# Shaping an antibody interface against ribosomal protein bS6

The target is small ribosomal subunit protein bS6 from Alphaproteobacteria: MPLYEHVFISRQDLSGAQAESLVEHFGTVLSDNGGKVVDTEYWGVKTMAYKINKNRKGHYAYMRTDAPSDAVQEMERLMRLHDDVMRVLTIKVDEHQEGPSIQMQKRDEREDRRRERR

The starting binder is an antibody Fv: VH: EVQLVESGGGLVQPGGSLRLSCAASGFTFSDYGIHWVRQAPGKGLEWVAATVVRSGFATYADSVKGRFTISADTSKNTAYLQMNSLRAEDTAVYYCARRDTSPPSGMDYWGQGTLVTVSS VL: DIQMTQSPSSLSASVGDRVTITCRASQSVLRYLAWYQQKPGKAPKLLIYSASTLQSGVPSRFSGSRSGTDFTLTISSLQPEDFATYYCQQYSGGKTFGQGTKVEIK

The predicted pose of the binder on its target:
């Protein structure tokens, strides 16, 4: 099956827990349509380049998937219809990287610097 | 008040066909997935097939692909499992169950099961 | 396919005992795991979904946890009505049940 990476952005006024629940929801949509969610990451609240529906920030979520294109299209369709989802990006990839994404590596490095300052 | 009622089980010879029905009531049928899960005598649970009622998308276990077809009729609030080319190893109690994906949940309501016996 | 290996296959315990059942996935299933209880002659009953979320109406003595690909169902104080077979099921890719764990009350 083809491999994909996804980023979607949800409304900033959600809690972190609500944003993570959306990742689980869309992962279940994918699996119900014959796909598999290989990994997910929650990148936290980040500033967007432009406002979307009066929001300047959003919850960024990342998914690595192994799925038929029909399953991805259905998940994307539902993401774009969801009241809390502002942006969806999907790219097809040749292989999934192992371990955390560059975004998660940057978070871990910032946490290590904070601990060292103490 | 949520109910799922299976019917259509019985005795059939190898190579034969049966159609199971799963009549649903007490909930909005089109908002759910319908799953068939079977249990051979004295054995564990085995997932068989599922359909997303709204879209009609269907998935199957490898053991039944090409032989079984799941479908749903929203006008009758009923799901079906068409079983062709039946084999002795298909002998089981067949359950239907629903699964809500918004919010995510497991299979929260099950029918009583219907027995399918495949024997000469 | 994703295989789910349950342990133990059976156990015997007294009323009031803490009972732990484990399920190991052959590859990551994230949190897409449910636990079911089945009594003889009955359909399965959903106990837990999303690894640790208790289904409505299920007693609080039941709990679930995840560590990587290892999942645990715990009954904190076993009751006579908990005599049953328990199944885990992953729903990350496909839908695969574990082989079951039979809990017998002494």
């Amino acid at each position: 099956m083809p491999l994909y990476e996804h980023v979607f952005i949800s409304r900033q006024d959600l809690s972190g827990a609500q944003a993570e629940s959306l990742v689980e929801h869309f992962g279940t949509v994918l699996s119900d349509n014959g796909g598999k969610v290989v990994d997910t990451e929650y990148w936290g609240v980040k500033t967007m380049a432009y406002k979307i529906n009066k929001n300047r920030k959003g919850h960024y979520a990342y998914m690595r998937t192994d799925a038929p294109s029909d399953a991805v299209q259905e998940m994307e369709r539902l993401m774009r219809l969801h009241d809390d989802v502002m942006r969806v990006l999907t790219i097809k990839v040749d292989e999934h990287q192992e371990g955390p994404s560059i975004q998660m590596q940057k978070r871990d490095e910032r946490e290590d610097r904070r601990r060292e300052r103490r | 008040e949520v109910q799922l009622v299976e019917s259509g089980g019985g005795l059939v010879q190898p190579g034969g066909s049966l159609r199971l029905s799963c009549a649903a009531s007490g909930f909005t049928f089109s908002d759910y997935g319908i799953h068939w899960v079977r249990q051979a005598p004295g054995k564990g649970l085995e997932w068989v097939a599922a359909t997303v009622v709204r879209s009609g998308f269907a998935t199957y276990a490898d053991s039944v692909k090409g032989r079984f077809t799941i479908s749903a009729d929203t006008s009758k609030n009923t799901a079906y499992l068409q079983m062709n080319s039946l084999r002795a190893e298909d002998t089981a109690v067949y359950y239907c169950a629903r699964r809500d994906t918004s919010p995510p949940s497991g299979m929260d309501y099950w029918g009583q099961g219907t027995l399918v016996t495949v024997s000469s | 396919d994703i295989q789910m290996t349950q342990s133990p296959s059976s156990l015997s315990a007294s009323v009031g005992d803490r009972v732990t059942i484990t399920c190991r996935a052959s590859q990551s299933v994230l949190r897409y795991l449910a636990w079911y209880q089945q009594k003889p002659g009955k359909a399965p009953k959903l106990l837990i979904y999303s690894a640790s979320t208790l289904q409505s109406g299920v007693p609080s003595r039941f709990s679930g946890s995840r560590s990587g690909t290892d999942f645990t169902l715990t009954i904190s104080s076993l009751q006579p009505e908990d005599f049953a077979t328990y199944y885990c099921q992953q729903y990350s890719g496909g839908k695969t049940f574990g082989q079951g764990t039979k809990v017998e009350i002494k």

The site spans a target helix (Val23 to Asn33), a turn (Gly34 and Gly35) and a strand (Lys36 to Thr40). Numbering runs sequentially along each chain. Nothing here is measured: structures and binding effects alike are computed predictions. Each variant is built on and compared with the incumbent, the best design so far.

## Variant 1

The heavy-chain p.Arg99Pro + light-chain p.Tyr91Asn variant is dropped, with far worse predicted binding. In the incumbent, Arg99 forms a salt bridge with target Asp32, and Tyr91 hydrogen-bonds through its backbone to target Ser31. The variant has no reliable placement on the target. Losing the charge or the aromatic ring could each be responsible.

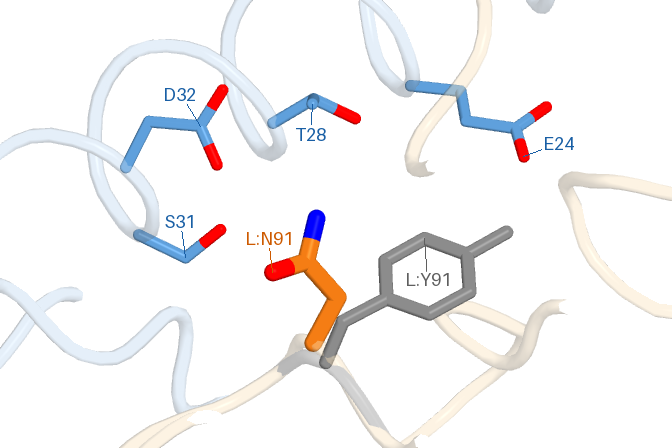
Light-chain p.Tyr91Asn near target Glu24, Thr28, Ser31 and Asp32, with the old side chain gray, the new one orange and target residues blue. Each close-up shows one of several predicted models, with close polar atoms joined by dashes; the text counts only contacts that most of the models share.

## Variant 2

In this model, heavy-chain p.Ser55Thr appears to leave binding about the same. Serine in this CDR-H2 position grazes target Asn33; threonine also brushes Glu74. Heavy-chain Arg54 now lies near target Arg77, a like charge. An extra methyl at the rim seems to matter little, and the incumbent stays.

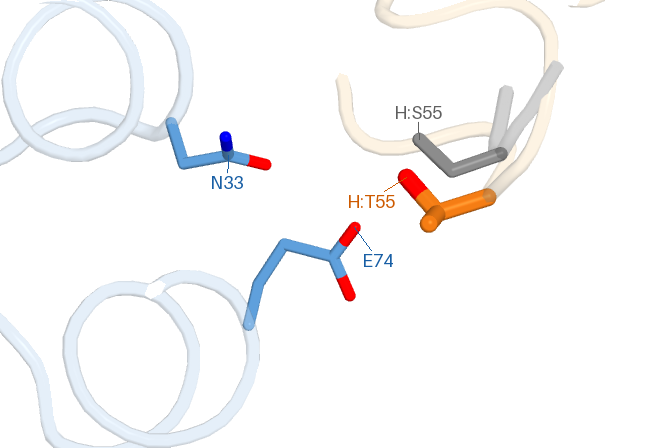
Heavy-chain p.Ser55Thr beside target Asn33 and Glu74.

## Variant 3

What heavy-chain p.Arg54Tyr produces is much weaker predicted binding, so it is discarded. Arg54 has no persistent target contact, yet with tyrosine the complex cannot be modelled with confidence. The contacts do not explain this loss.

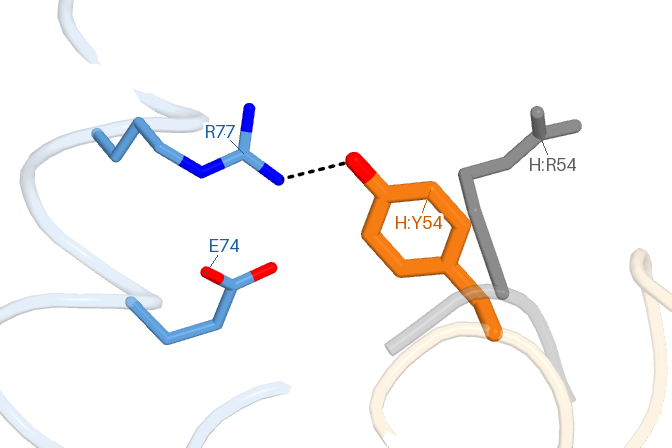
Heavy-chain p.Arg54Tyr with target Glu74 and Arg77.

## Variant 4

The heavy-chain p.Ala58Pro + light-chain p.Gly94Leu variant is predicted to bind far better and becomes the incumbent. Neither position holds a steady target contact before or after. In CDR-L3, however, light-chain Ser92 gains a backbone-to-backbone hydrogen bond with target Val37, and light-chain Lys95 gains a bond to the backbone of target Ser31.

Introducing proline and replacing glycine both restrict backbone freedom, so the loops may be better prepared for binding. Neither change can be credited alone.

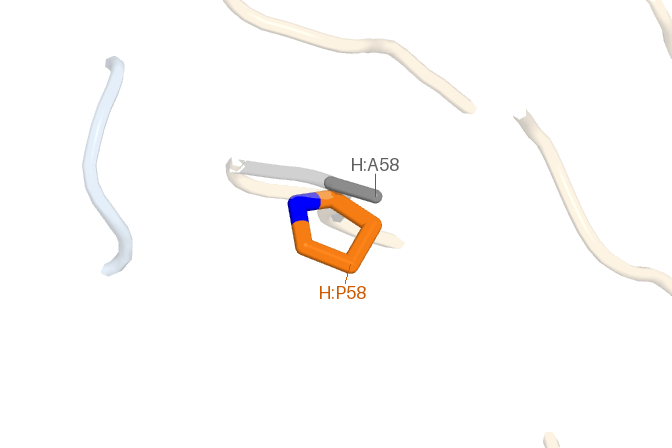
Heavy-chain p.Ala58Pro, with no target residue near enough to draw.

## Variant 5

Light-chain p.Lys95Arg appears to leave the binder worse at binding in this model, and is rejected. Arginine preserves the salt bridge to target Asp32 but loses lysine's hydrogen bond to the Ser31 backbone. The charge is the same, so the broad guanidinium group probably fits less well than a compact amine.

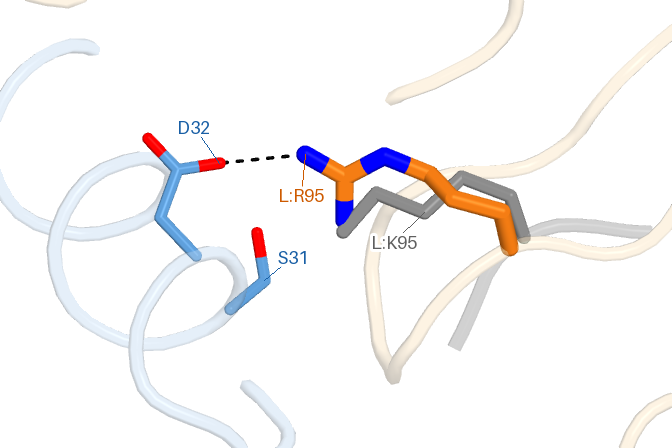
Light-chain p.Lys95Arg beside target Ser31 and Asp32.

## Variant 6

Light-chain p.Ser92Tyr produces much weaker predicted binding and is set aside. Serine nestles against target Lys36, hydrogen-bonds to it, and pairs backbones with Val37. Tyrosine yields no trustworthy complex. Backbone pairing needs a close approach, which a large ring plausibly blocks.

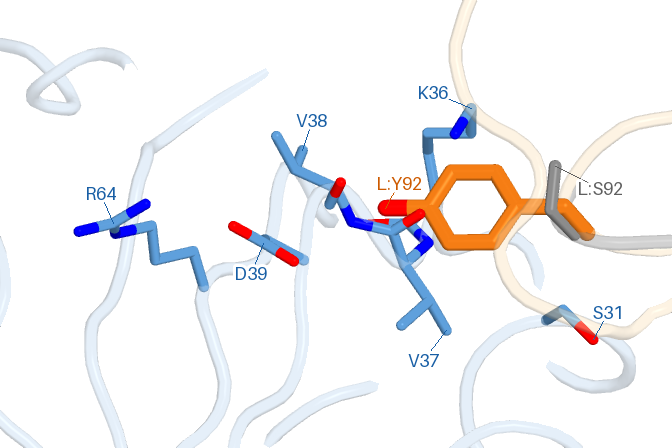
Light-chain p.Ser92Tyr overlaid on the earlier pose, near target Lys36, Val37, Val38 and Asp39.

## Variant 7

The light-chain p.Tyr32Phe variant is dropped, as it is predicted to bind worse. Both rings in this CDR-L1 position rest against target Glu24, Gly27 and Val37. Only the hydroxyl is removed, which suggests that it contributes, although the incumbent's contacts do not show how.

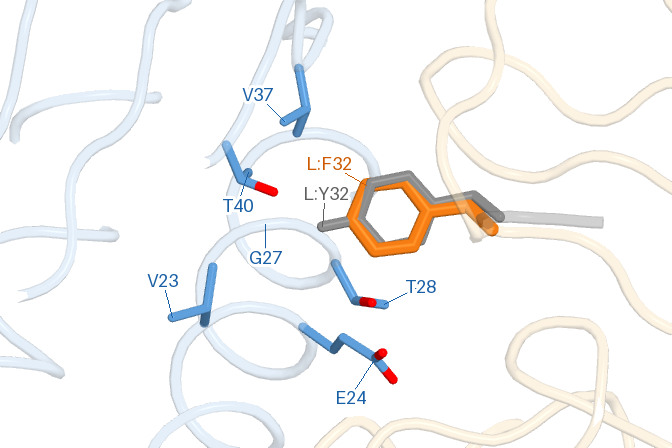
Light-chain p.Tyr32Phe among target Glu24, Gly27, Thr28 and Val37.

## Variant 8

In this model, light-chain p.Leu30Val appears to improve binding, and it is carried forward. Leucine lies against target Val37 and Asp39, whereas valine here keeps only Asp39. Nearby, light-chain Tyr32 gains a hydrogen bond to the backbone of target Glu24, while light-chain Lys95 loses its bond to Ser31. The shorter side chain may let CDR-L1 settle more favorably against the helix.

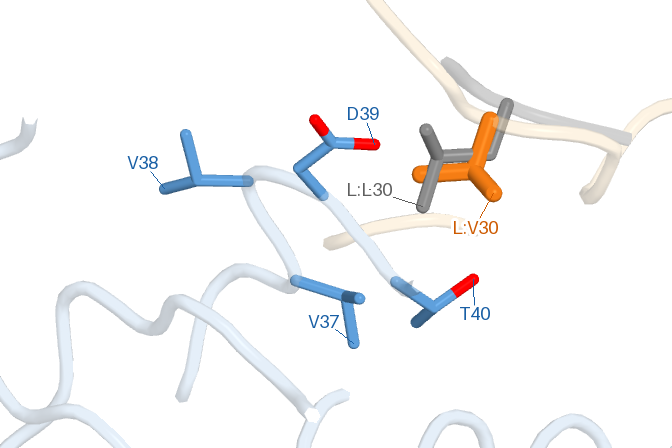
Light-chain p.Leu30Val beside target Val37, Val38, Asp39 and Thr40.

## Variant 9

What heavy-chain p.Pro103Leu produces is tighter predicted binding, giving a new incumbent. Proline has no stable target contact, and leucine only skims target His25 and Thr28.

The larger shifts are around it. In CDR-H3, the backbone hydrogen bond to His25 passes from Thr101 to Ser102, Thr101 stops packing against Thr28, and Pro104 leaves His25. Light-chain Tyr32 and Tyr91 now both press against Thr28. Removing proline's constraint probably lets the loop reseat.

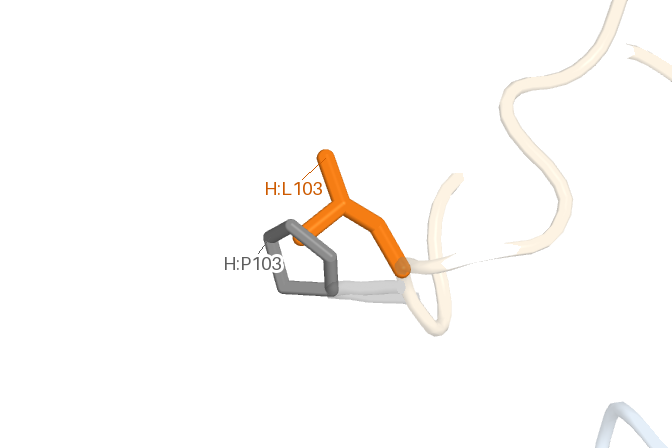
Heavy-chain p.Pro103Leu, with no target residue within drawing range.

## Variant 10

The heavy-chain p.Ser102Lys + light-chain p.Tyr32Ile variant is discarded, with far worse predicted binding. The binder takes a different pose. Position 102 trades its backbone bond to target His25 for packing and backbone pairing with Val37. Position 32 abandons target Glu24, Gly27, Thr28 and Val37 for Asp32, Asn33 and Gly34. These new contacts apparently fail to compensate, and either change could drive the move.

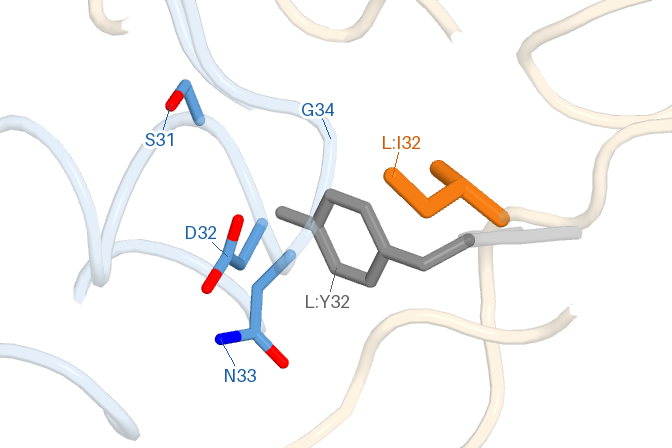
Light-chain p.Tyr32Ile near target Ser31, Asp32, Asn33 and Gly34, with the old binder overlaid on the new pose.

## Variant 11

In this model, heavy-chain p.Pro104His + light-chain p.Tyr32Asn appears to leave binding far worse, so the incumbent stays. Pro104 and Tyr32 both lean on target Glu24, and without them no dependable pose emerges. Asparagine cannot cover the helix as tyrosine does, but histidine may also contribute to the loss.

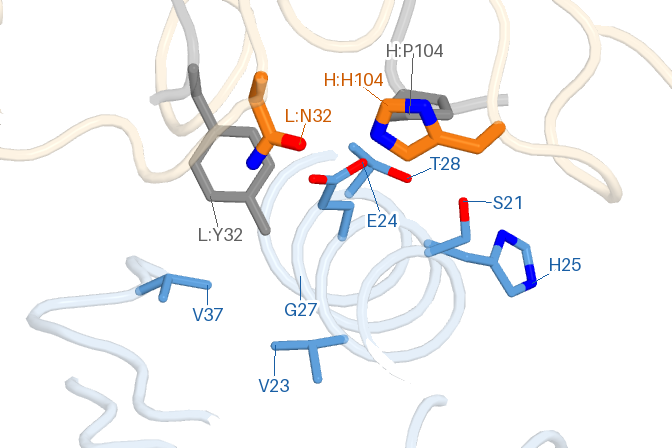
Light-chain p.Tyr32Asn and heavy-chain p.Pro104His around target Glu24, His25, Gly27 and Thr28.

## Variant 12

Light-chain p.Tyr91Phe + p.Ser92Thr produces much weaker predicted binding and is rejected. The backbone bonds to target Ser31 and Val37 survive. However, position 91 loses its packing on Thr28, and position 92 loses both its packing and its hydrogen bond with Lys36. Light-chain Ser28 also releases Lys36, and light-chain Tyr32 leaves Thr28. Backbone bonds alone seem insufficient, though the two conservative changes cannot be separated.

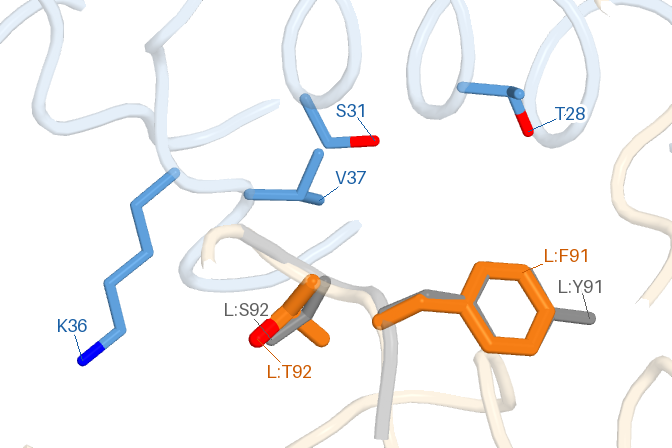
Light-chain p.Tyr91Phe + p.Ser92Thr with target Thr28, Ser31, Lys36 and Val37.

## Variant 13

The light-chain p.Gly93Arg variant is dropped, being predicted to bind far worse. Glycine lightly touches target Ser31, Gly35 and Lys36; with arginine, the docking becomes uncertain. Crowding at the turn, repulsion from Lys36 or loss of glycine's flexibility could each explain it.

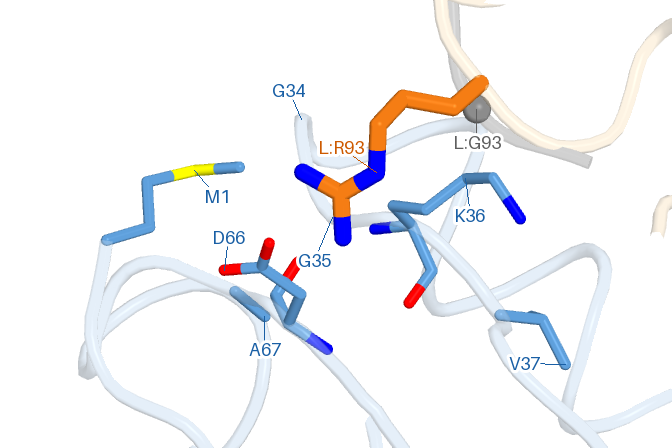
Light-chain p.Gly93Arg overlaid on the earlier pose, near target Gly34, Gly35, Lys36 and Val37.

## Variant 14

In this model, heavy-chain p.Phe57Tyr + light-chain p.Ser50Thr appears to leave binding no better or worse, and is not adopted. Tyr57 keeps phenylalanine's packing on target Asn33 and adds a hydrogen bond to its backbone. Thr50 exchanges serine's hydrogen bond to target Glu24 for packing, and heavy-chain Pro104 regains target His25. Gains and losses may cancel, or each may be small.

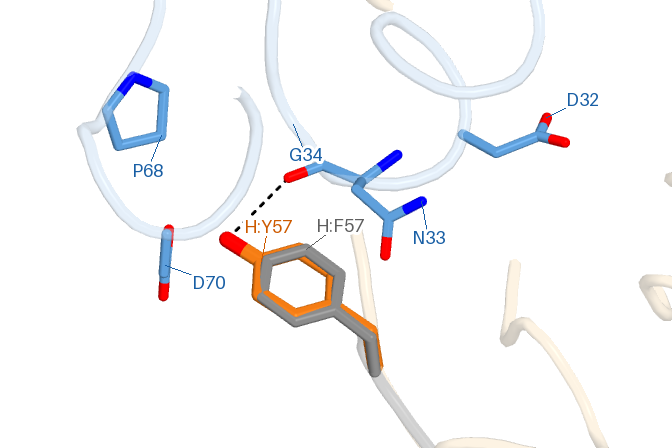
Heavy-chain p.Phe57Tyr beside target Asp32, Asn33 and Gly34.

## Variant 15

What light-chain p.Ser92Trp produces is much weaker predicted binding, and it is set aside. Serine's close fit with target Lys36 and Val37 gives way to a complex with no credible pose. As with tyrosine, there is probably too little room for a ring against the strand.

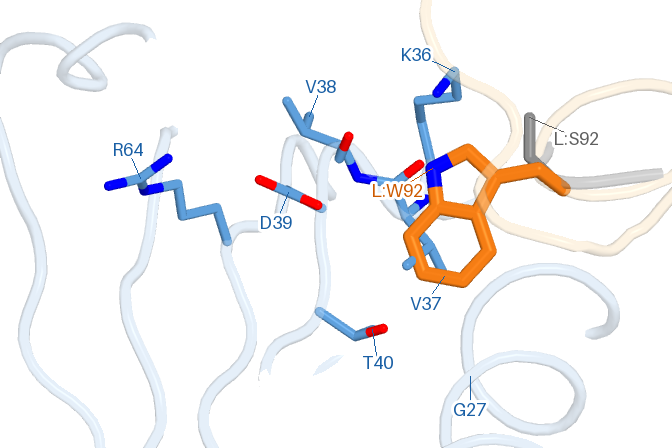
Light-chain p.Ser92Trp overlaid on the earlier pose, near target Lys36, Val37, Val38 and Asp39.

## Variant 16

The heavy-chain p.Thr101Gly variant is dropped, with worse predicted binding. Threonine grazes target His25 and Asp32, while glycine grazes His25 and Val29. Heavy-chain Pro104 gains packing on His25 and light-chain Lys95 gains a salt bridge to Asp32, so the contacts do not account for the loss. Glycine may make CDR-H3 too flexible.

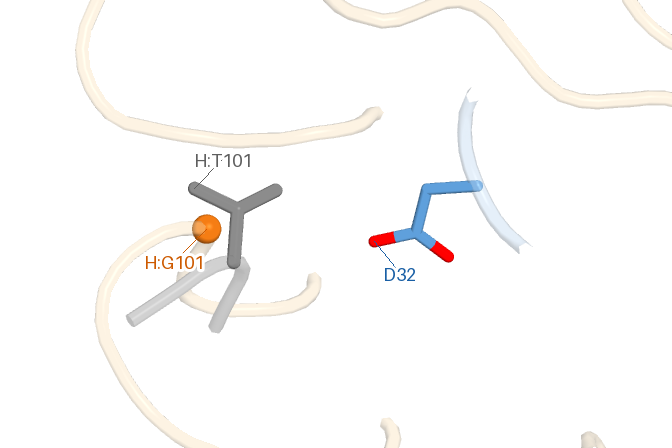
Heavy-chain p.Thr101Gly near target Asp32.

## What this target wants

The best design is variant 9, which carries heavy-chain p.Ala58Pro + p.Pro103Leu and light-chain p.Leu30Val + p.Gly94Leu. Its modelled interface is confident, and its predicted binding is far better than the starting binder's.

Its sequences are: VH: EVQLVESGGGLVQPGGSLRLSCAASGFTFSDYGIHWVRQAPGKGLEWVAATVVRSGFPTYADSVKGRFTISADTSKNTAYLQMNSLRAEDTAVYYCARRDTSLPSGMDYWGQGTLVTVSS VL: DIQMTQSPSSLSASVGDRVTITCRASQSVVRYLAWYQQKPGKAPKLLIYSASTLQSGVPSRFSGSRSGTDFTLTISSLQPEDFATYYCQQYSGLKTFGQGTKVEIK

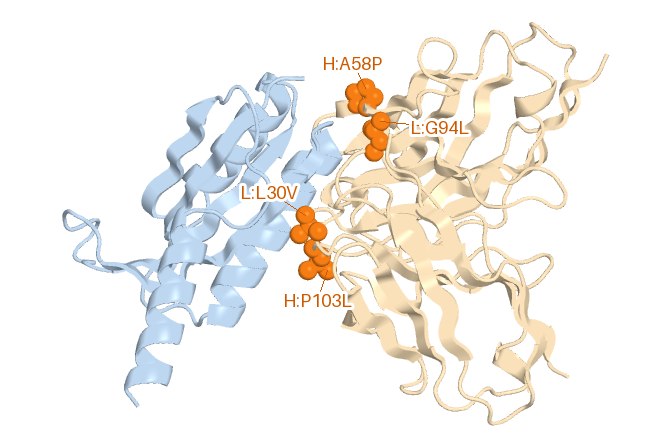
The final complex, with the target pale blue, the binder pale orange and side chains that differ from the start as orange spheres.

Along the target helix, the predictions favor tyrosine, hydroxyl included, at light-chain 32, covering Glu24, Gly27 and Thr28. Light-chain Tyr91 rests on Thr28 and bonds to Ser31, where light-chain 95 does better as lysine than as arginine. Heavy-chain Arg99 supplies the positive charge for Asp32, while heavy-chain Ser102 and Pro104 meet His25 and Glu24. An aromatic ring at heavy-chain 57 covers Asn33.

Along the turn and strand, the predictions favor small light-chain residues: serine at 92 against Lys36 and Val37, glycine at 93, and valine over leucine at 30. Behind the direct contacts, they favor heavy-chain Leu103 and the pairing of heavy-chain Pro58 with light-chain Leu94, probably for loop shape.

They argue against bulk at light-chain 92 or 93, glycine at heavy-chain 101, tyrosine at heavy-chain 54, and combinations that remove the light-chain tyrosines at 32 or 91.